Tuning a nanobody against a tRNA-intron lyase

The target was the tRNA-intron lyase of Hepatospora eriocheir, possibly just one domain of it: MIDKQNSLKLVKDWIKSNNLYYTDGIKYGMDLLLYLDDPDKVHSTYGLIIYNEQITYEYLIALQRVCASCKKVLLIVKVGENEELEFLSVKRFNNL

The starting binder was a 122-residue nanobody: EVQLQASGGGFVQPGGSLRLSCAASGSLRRFFAVGWFRQAPGKEREFVSAIIVLVEPESYYADSVKGRFTISRDNSKNTVYLQMNSLRAEDTATYYCAPGIRSTLSGGGDYWGQGTQVTVSS

The site on the target combined helix residues W14, S17 and N18, strand residues Y46, L75, F87 and S89, and loop residues N19, L20, L36, D37, K91 and R92. Positions are counted sequentially along each chain, without an antibody numbering scheme. Nothing here was measured in a lab: all structures and binding effects are computed predictions.

In the starting model, the binder's F32, in CDR1, lay against the target's W14, N18, L20, L36 and Y46 and made a backbone hydrogen bond to N18. From CDR2, L54 touched the target's W14 and F87, V55 touched S89, and E56 touched K91. From CDR3, I101 rested on the target's L36, S103 hydrogen bonded to the backbone of N19 and L36, and Y111 both leaned on N19 and hydrogen bonded to it. Each variant was built on the current lead, the best design up to that point, and compared with it. Mutated positions always belong to the binder.

Variant 1. With R to Y at position 29, R to K at position 30 and V to Q at position 55, predicted binding went down. In CDR1, R29 had made no lasting contact and R30 had only grazed the target's W14 and N18, while V55 had rested on the target's S89. The variant could not be placed reliably on the target, so its contacts were unknown, and no single mutation could be blamed.

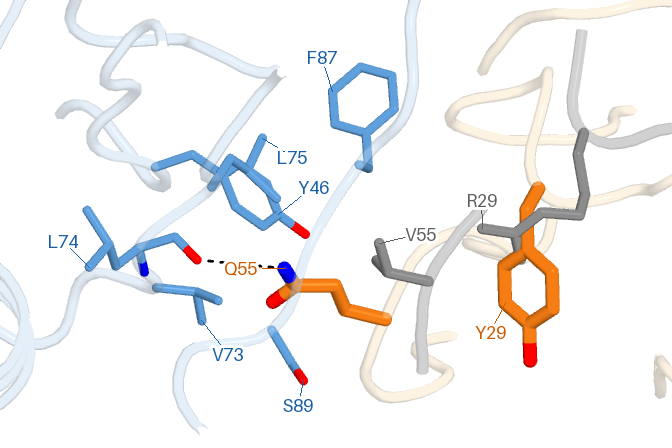
V to Q at position 55 and R to Y at position 29 near the target's Y46, L75, F87 and S89, with old side chains in gray, new ones in orange and target residues in blue. These views use one predicted model apiece and draw its polar contacts as dashes; some don't hold up in repeat predictions, and the text doesn't count them.

Variant 2. Owing to R to Y at position 29, V to Q at position 55 and S to L at position 103, the modelled complex weakened sharply. No dependable binding mode emerged. Leucine lacks the hydroxyl that lets a serine such as S103 hydrogen bond to the target's backbone at N19 and L36. That may have contributed, but the mutation was not tested alone.

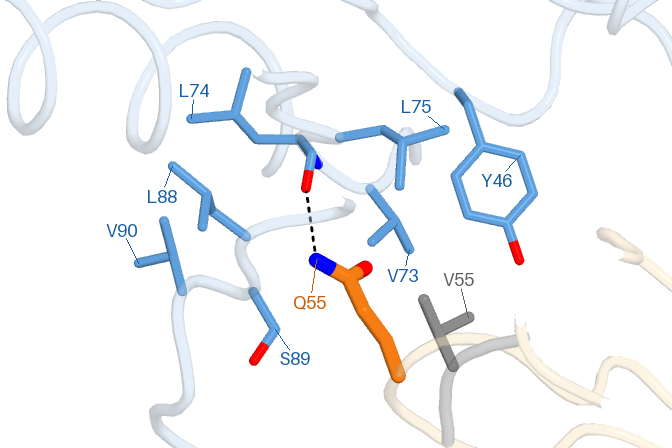
V to Q at position 55, with the target's Y46, L75 and S89 among the residues drawn.

Variant 3. In terms of predicted binding, R to Y at position 29 by itself was a step backward from the current lead. The arginine had held no regular contact with the target, yet swapping this flexible, charged side chain for an aromatic ring left the binder's placement uncertain. The contacts did not explain the loss.

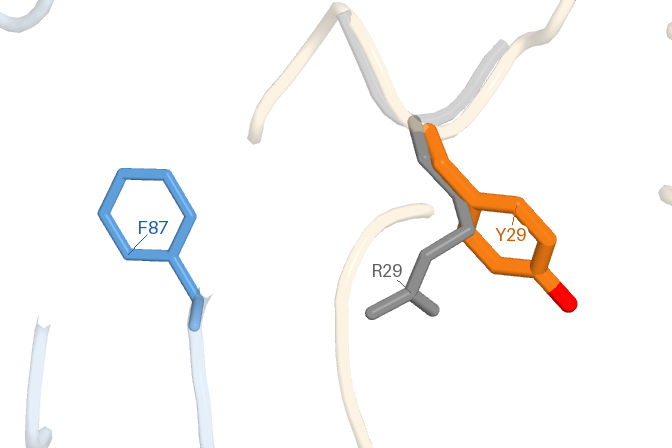
R to Y at position 29 beside the target's F87.

Variant 4. The lone mutation V to Q at position 55 underperformed the current lead in the calculations. Valine had set a compact, nonpolar side chain against the target's strand at S89, and with glutamine there was no trustworthy arrangement to inspect. A longer side chain ending in a polar amide may have fitted poorly so close to the strand.

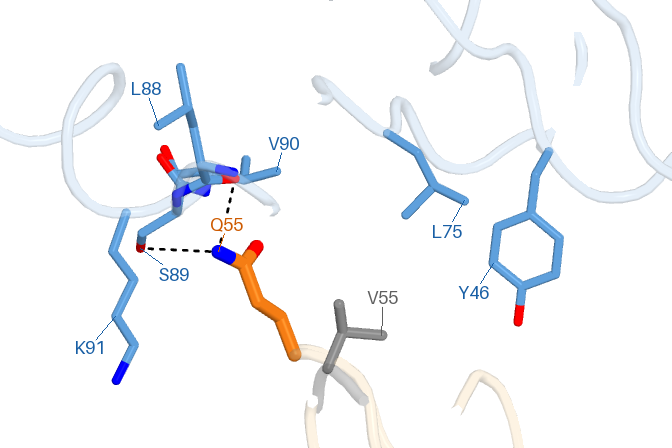
V to Q at position 55, shown with the target's Y46, L75, S89 and K91.

Variant 5. The binder bearing T to R at position 104 was predicted to stick to the target less well than the current lead. This CDR3 threonine had only brushed the target's N19, and the arginine version found no convincing fit. With so little contact to lose, the cost more likely came from adding bulk or charge, or from disturbing the loop. The starting design remained the lead.

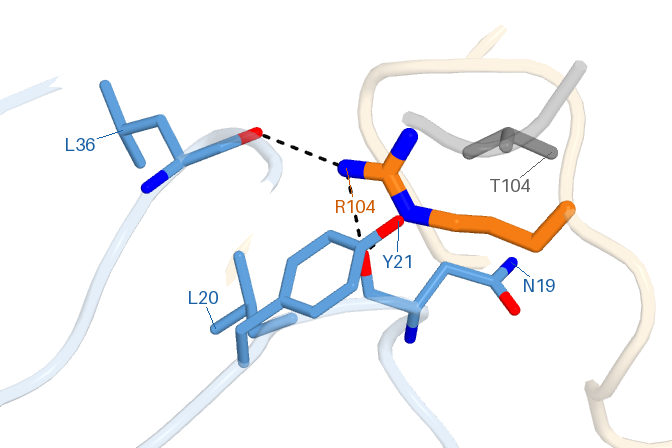
T to R at position 104 near the target's N19, L20, Y21 and L36.

Variant 6. For T to P at position 104, computed affinity improved on the current lead. Where threonine had scarcely reached the target's N19, the proline residue made a backbone hydrogen bond to it. The binder's R102 gained close contact and a salt bridge with the target's D37, and its L105 settled against N18. In exchange, S103 lost its hydrogen bond to the backbone of N19, and Y111 let go of N19 altogether. Proline restricts backbone motion, so it plausibly favored a CDR3 shape that presented its neighbors better. This mutation was carried forward.

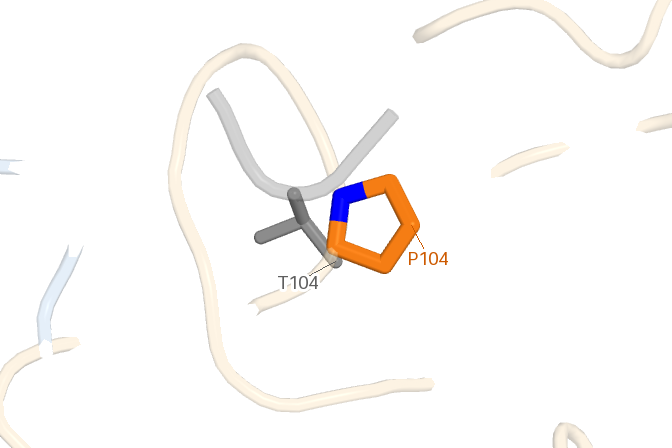
T to P at position 104, with the old binder overlaid on the new pose and no target residue near enough to draw.

Variant 7. When R to Y at position 29, R to K at position 30 and V to Q at position 55 were applied to the new lead, predicted binding fell steeply. In that lead, R29 grazed the target's F87, R30 had no persistent partner, and V55 lay against both L75 and S89. The triple mutant had no reliable placement, so the altered CDR3 had not made this combination tolerable.

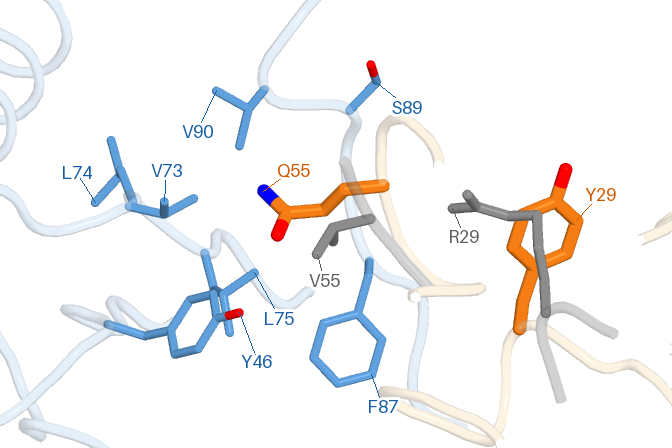
V to Q at position 55 and R to Y at position 29, with the target's Y46, L75, F87 and S89.

Variant 8. With R to Y at position 29 alone, the modelled complex weakened. Arginine's light touch on the target's F87 disappeared, and tyrosine formed no lasting contact in its place, even though two aromatic rings can in principle stack. Over in CDR3, the binder's L105 also lost its contact with the target's N18, suggesting a small disturbance across the interface.

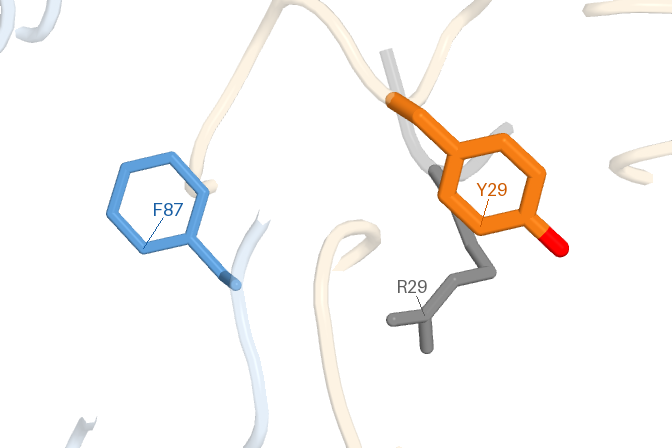
R to Y at position 29, drawn with the target's F87.

Variant 9. For predicted binding, V to Q at position 55 alone was a large step backward from the current lead. Valine had been nestled against the target's L75 and S89, and the glutamine variant could not be positioned with any certainty. An amide gives up favorable interactions with water when it is tucked beside a leucine, which may be why glutamine fared badly here.

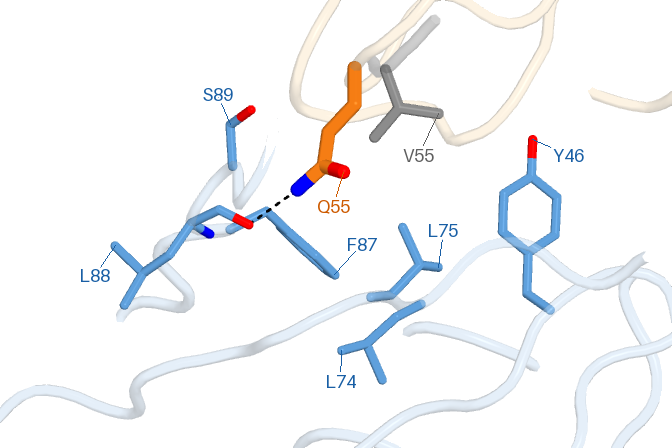
V to Q at position 55 among the target's Y46, L75, F87 and S89.

Variant 10. The mutation L to P at position 105 fell short of the current lead in predicted binding. Leucine had covered the target's N18 and N19, whereas proline reached only N19, and the binder shifted on the target. The binder's P99 gained a backbone hydrogen bond to N19, but P104 lost its own, and R102 no longer lay snugly against D37. A second consecutive proline probably constrained the loop unfavorably while also shortening a useful side chain.

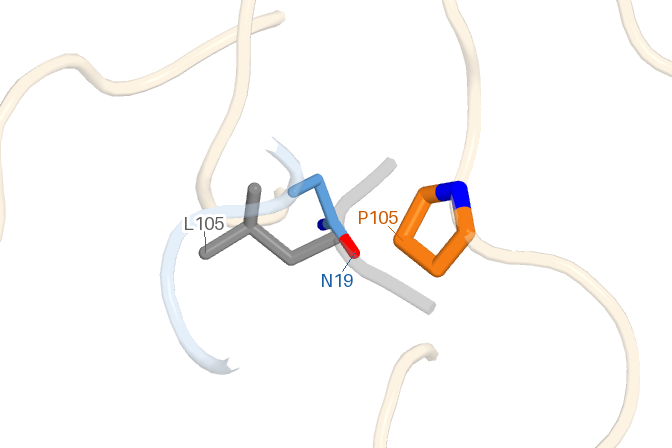
L to P at position 105 beside the target's N19, with the old binder overlaid on the new pose.

Variant 11. The binder bearing R to K at position 102 was expected to stick far less well than the current lead. This CDR3 arginine had hydrogen bonded to the backbone of the target's L36 while lying against D37 and forming a salt bridge with it. Lysine kept the charge but yielded no credible binding mode. Arginine's broad guanidinium group can donate hydrogen bonds in several directions, and lysine's single amine probably could not serve both partners.

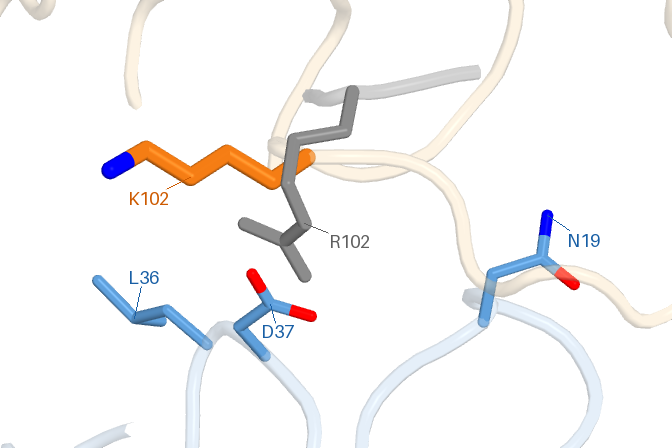
R to K at position 102, with the target's N19, L36 and D37.

Variant 12. For E to L at position 58, I to W at position 101 and S to T at position 106, computed affinity rose above that of the current lead. I101 had only skimmed the target's L20 and L36, but tryptophan sat against L36 and hydrogen bonded to its backbone. Position 58, in CDR2, traded a faint contact with the target's T45 for one with L36. Position 106, in CDR3, lost its slight touch on N19, and the binder's Y60 lost contact with L36. Tryptophan's large ring and hydrogen bond donor offered a plausible explanation, but the three mutations were not separated, so none could take the credit. All three were carried forward.

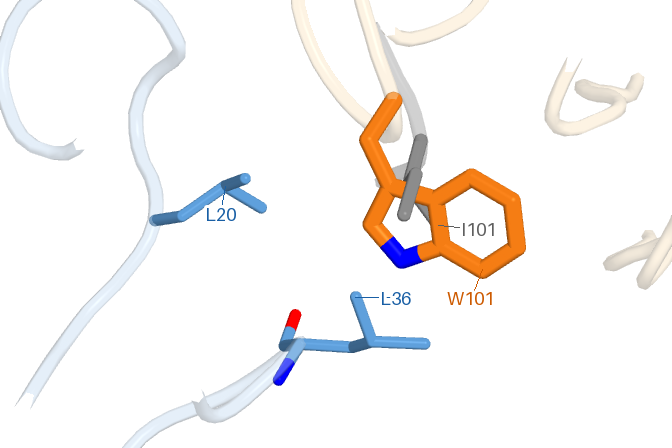
I to W at position 101, with the target's L20 and L36.

Variant 13. When L to V at position 54 was applied, predicted binding dropped a long way. Leucine had spanned two aromatic residues of the target, W14 on the helix and F87 on a strand. Valine kept F87 but lost W14. Both side chains are hydrophobic, so the likely problem was reach, valine being one carbon shorter.

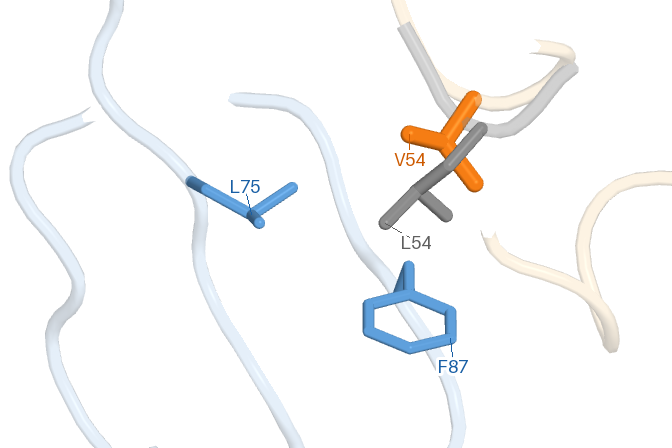
L to V at position 54 near the target's L75 and F87, with the old binder overlaid on the new pose.

Variant 14. Owing to R to M at position 29, the computed complex weakened. Arginine had been in marginal contact with the target's F87, and methionine made no consistent contact. Methionine is also long and flexible, so its decline, together with tyrosine's, hinted that arginine's charged, hydrogen bonding tip mattered. So faint a contact could not settle the question.

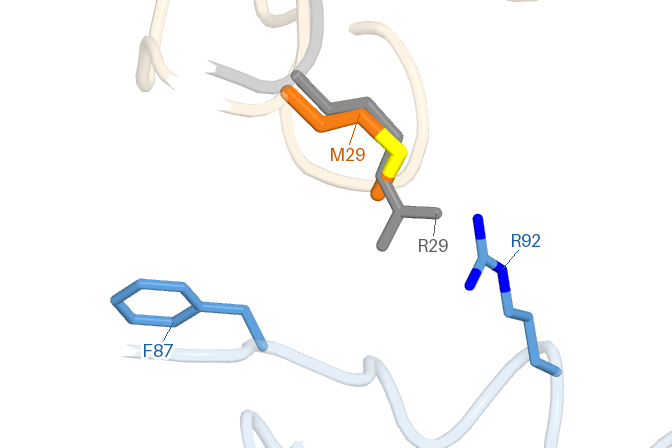
R to M at position 29, with the target's F87 and R92.

Variant 15. In terms of predicted binding, E to I at position 56 was a major setback from the current lead. The CDR2 glutamate had lain against the target's K91, and with isoleucine the binder's placement became unreliable. No salt bridge had been seen, but an acidic side chain is a natural neighbor for lysine, and a branched hydrocarbon would have removed any such attraction.

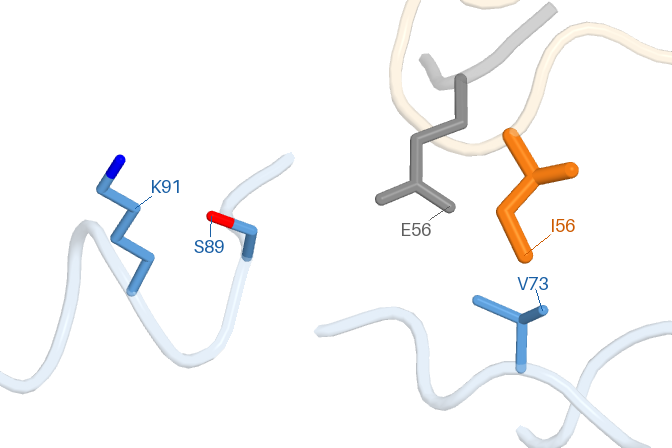
E to I at position 56, with the target's V73, S89 and K91.

Variant 16. The mutation W to N at position 101 greatly underperformed the current lead in the modelling. Tryptophan had both covered the target's L36 and hydrogen bonded to its backbone, and asparagine gave no well-defined complex. Asparagine can donate hydrogen bonds too, but it is short and polar. Since isoleucine had been workable here earlier, the position appeared to need nonpolar bulk.

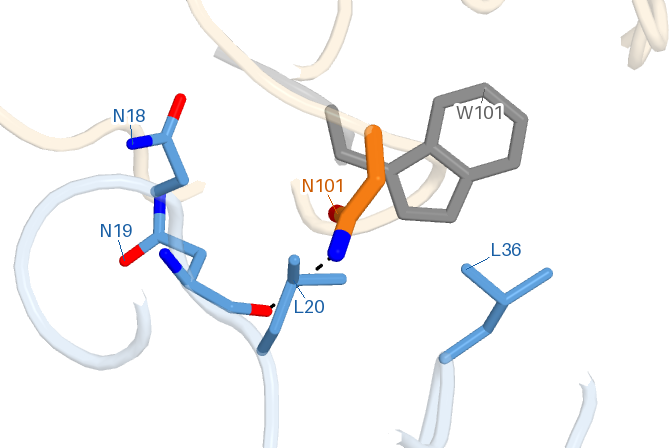
W to N at position 101, with the target's N18, N19, L20 and L36.

Variant 17. The binder bearing R to K at position 30 was predicted to stick to the target better than the current lead. Neither residue held a regular contact with the target, so the contacts did not explain the gain, although an indirect effect on CDR1 was possible. This mutation had previously appeared only alongside the changes at positions 29 and 55, each unfavorable by itself. It was carried forward.

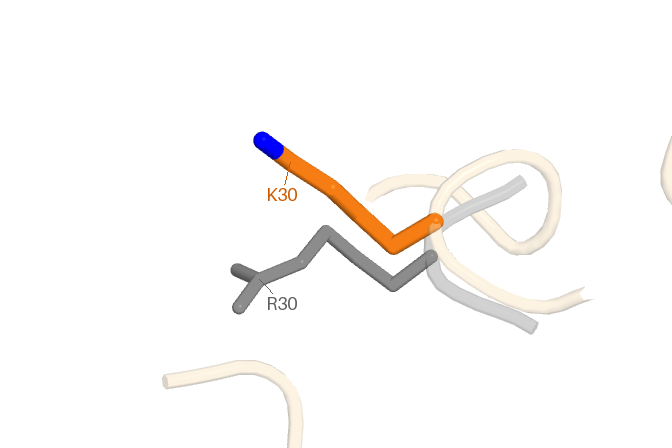
R to K at position 30, with no target residue close enough to appear.

Variant 18. For R to Y at position 29, computed affinity declined from the current lead. In this lead, R29 hydrogen bonded to the backbone of the target's F87. Tyrosine lost that bond and found no stable replacement, and the binder's V55 lost contact with the target's S89. Arginine seemed better able to reach the backbone there, though tyrosine had also been unfavorable in leads without that bond.

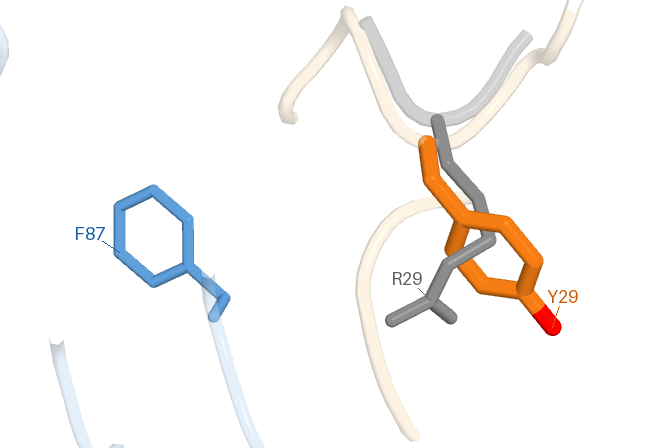
R to Y at position 29 next to the target's F87.

Variant 19. When L to V at position 54 was applied to the lead carrying K30, predicted binding went down steeply. As before, leucine touched both W14 and F87 on the target, and valine touched only F87. The repeated result supported the idea that this position had to bridge the two rings.

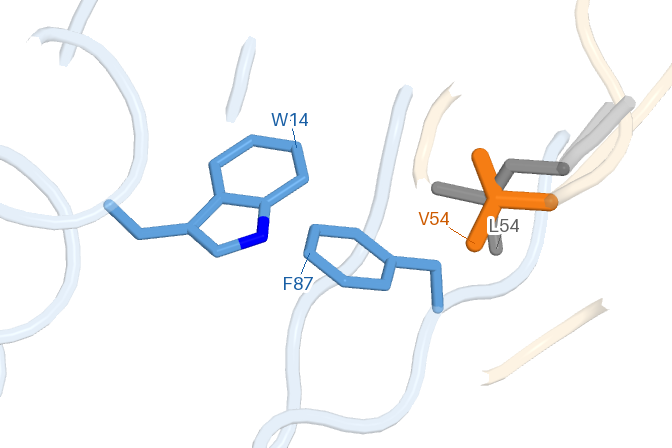
L to V at position 54, with the target's W14 and F87.

The best design overall was variant 17: EVQLQASGGGFVQPGGSLRLSCAASGSLRKFFAVGWFRQAPGKEREFVSAIIVLVEPLSYYADSVKGRFTISRDNSKNTVYLQMNSLRAEDTATYYCAPGWRSPLTGGGDYWGQGTQVTVSS

It carried R to K at position 30, E to L at position 58, I to W at position 101, T to P at position 104 and S to T at position 106. Its predicted binding was far better than that of the starting design, though confidence in the modelled interface was only moderate.

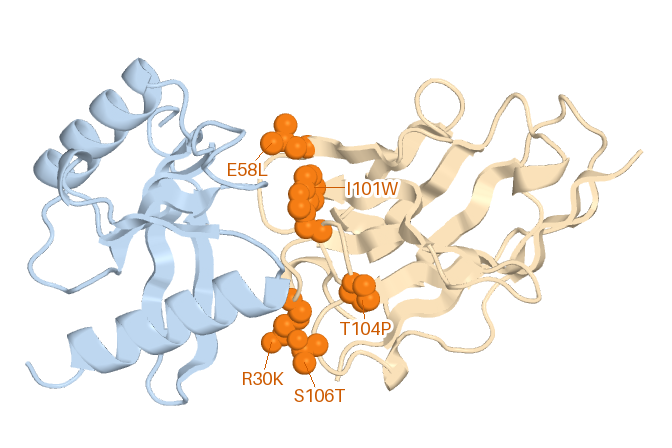
The whole final complex, with the target in pale blue, the binder in pale orange and the side chains that differ from the start as orange spheres.

The predictions favored a binder that covered the target's nonpolar patch with side chains of sufficient reach. That meant leucine at position 54 to span the target's W14 and F87, compact valine at 55 against Y46 and S89, and a large nonpolar residue at 101, where tryptophan covered L20 and L36 and bonded to the L36 backbone. The binder's F32, against W14, L20, L36 and Y46, and its I52, against L36, completed this surface, though neither was varied.

Around that patch, the predictions favored arginine at position 102 for the target's D37, arginine at 29 for the backbone of F87, and glutamate at 56, which had sat by K91. In CDR3, they favored proline at 104, hydrogen bonding to the target's N19 alongside S103, followed by leucine at 105 against N18. Lysine was preferred at 30 for no visible reason. The changes the models argued against were shortening position 54, putting a polar amide at 55 or 101, placing tyrosine or methionine at 29 or isoleucine at 56, and using arginine at 104, a second proline at 105, or lysine at 102, where positive charge alone was not enough.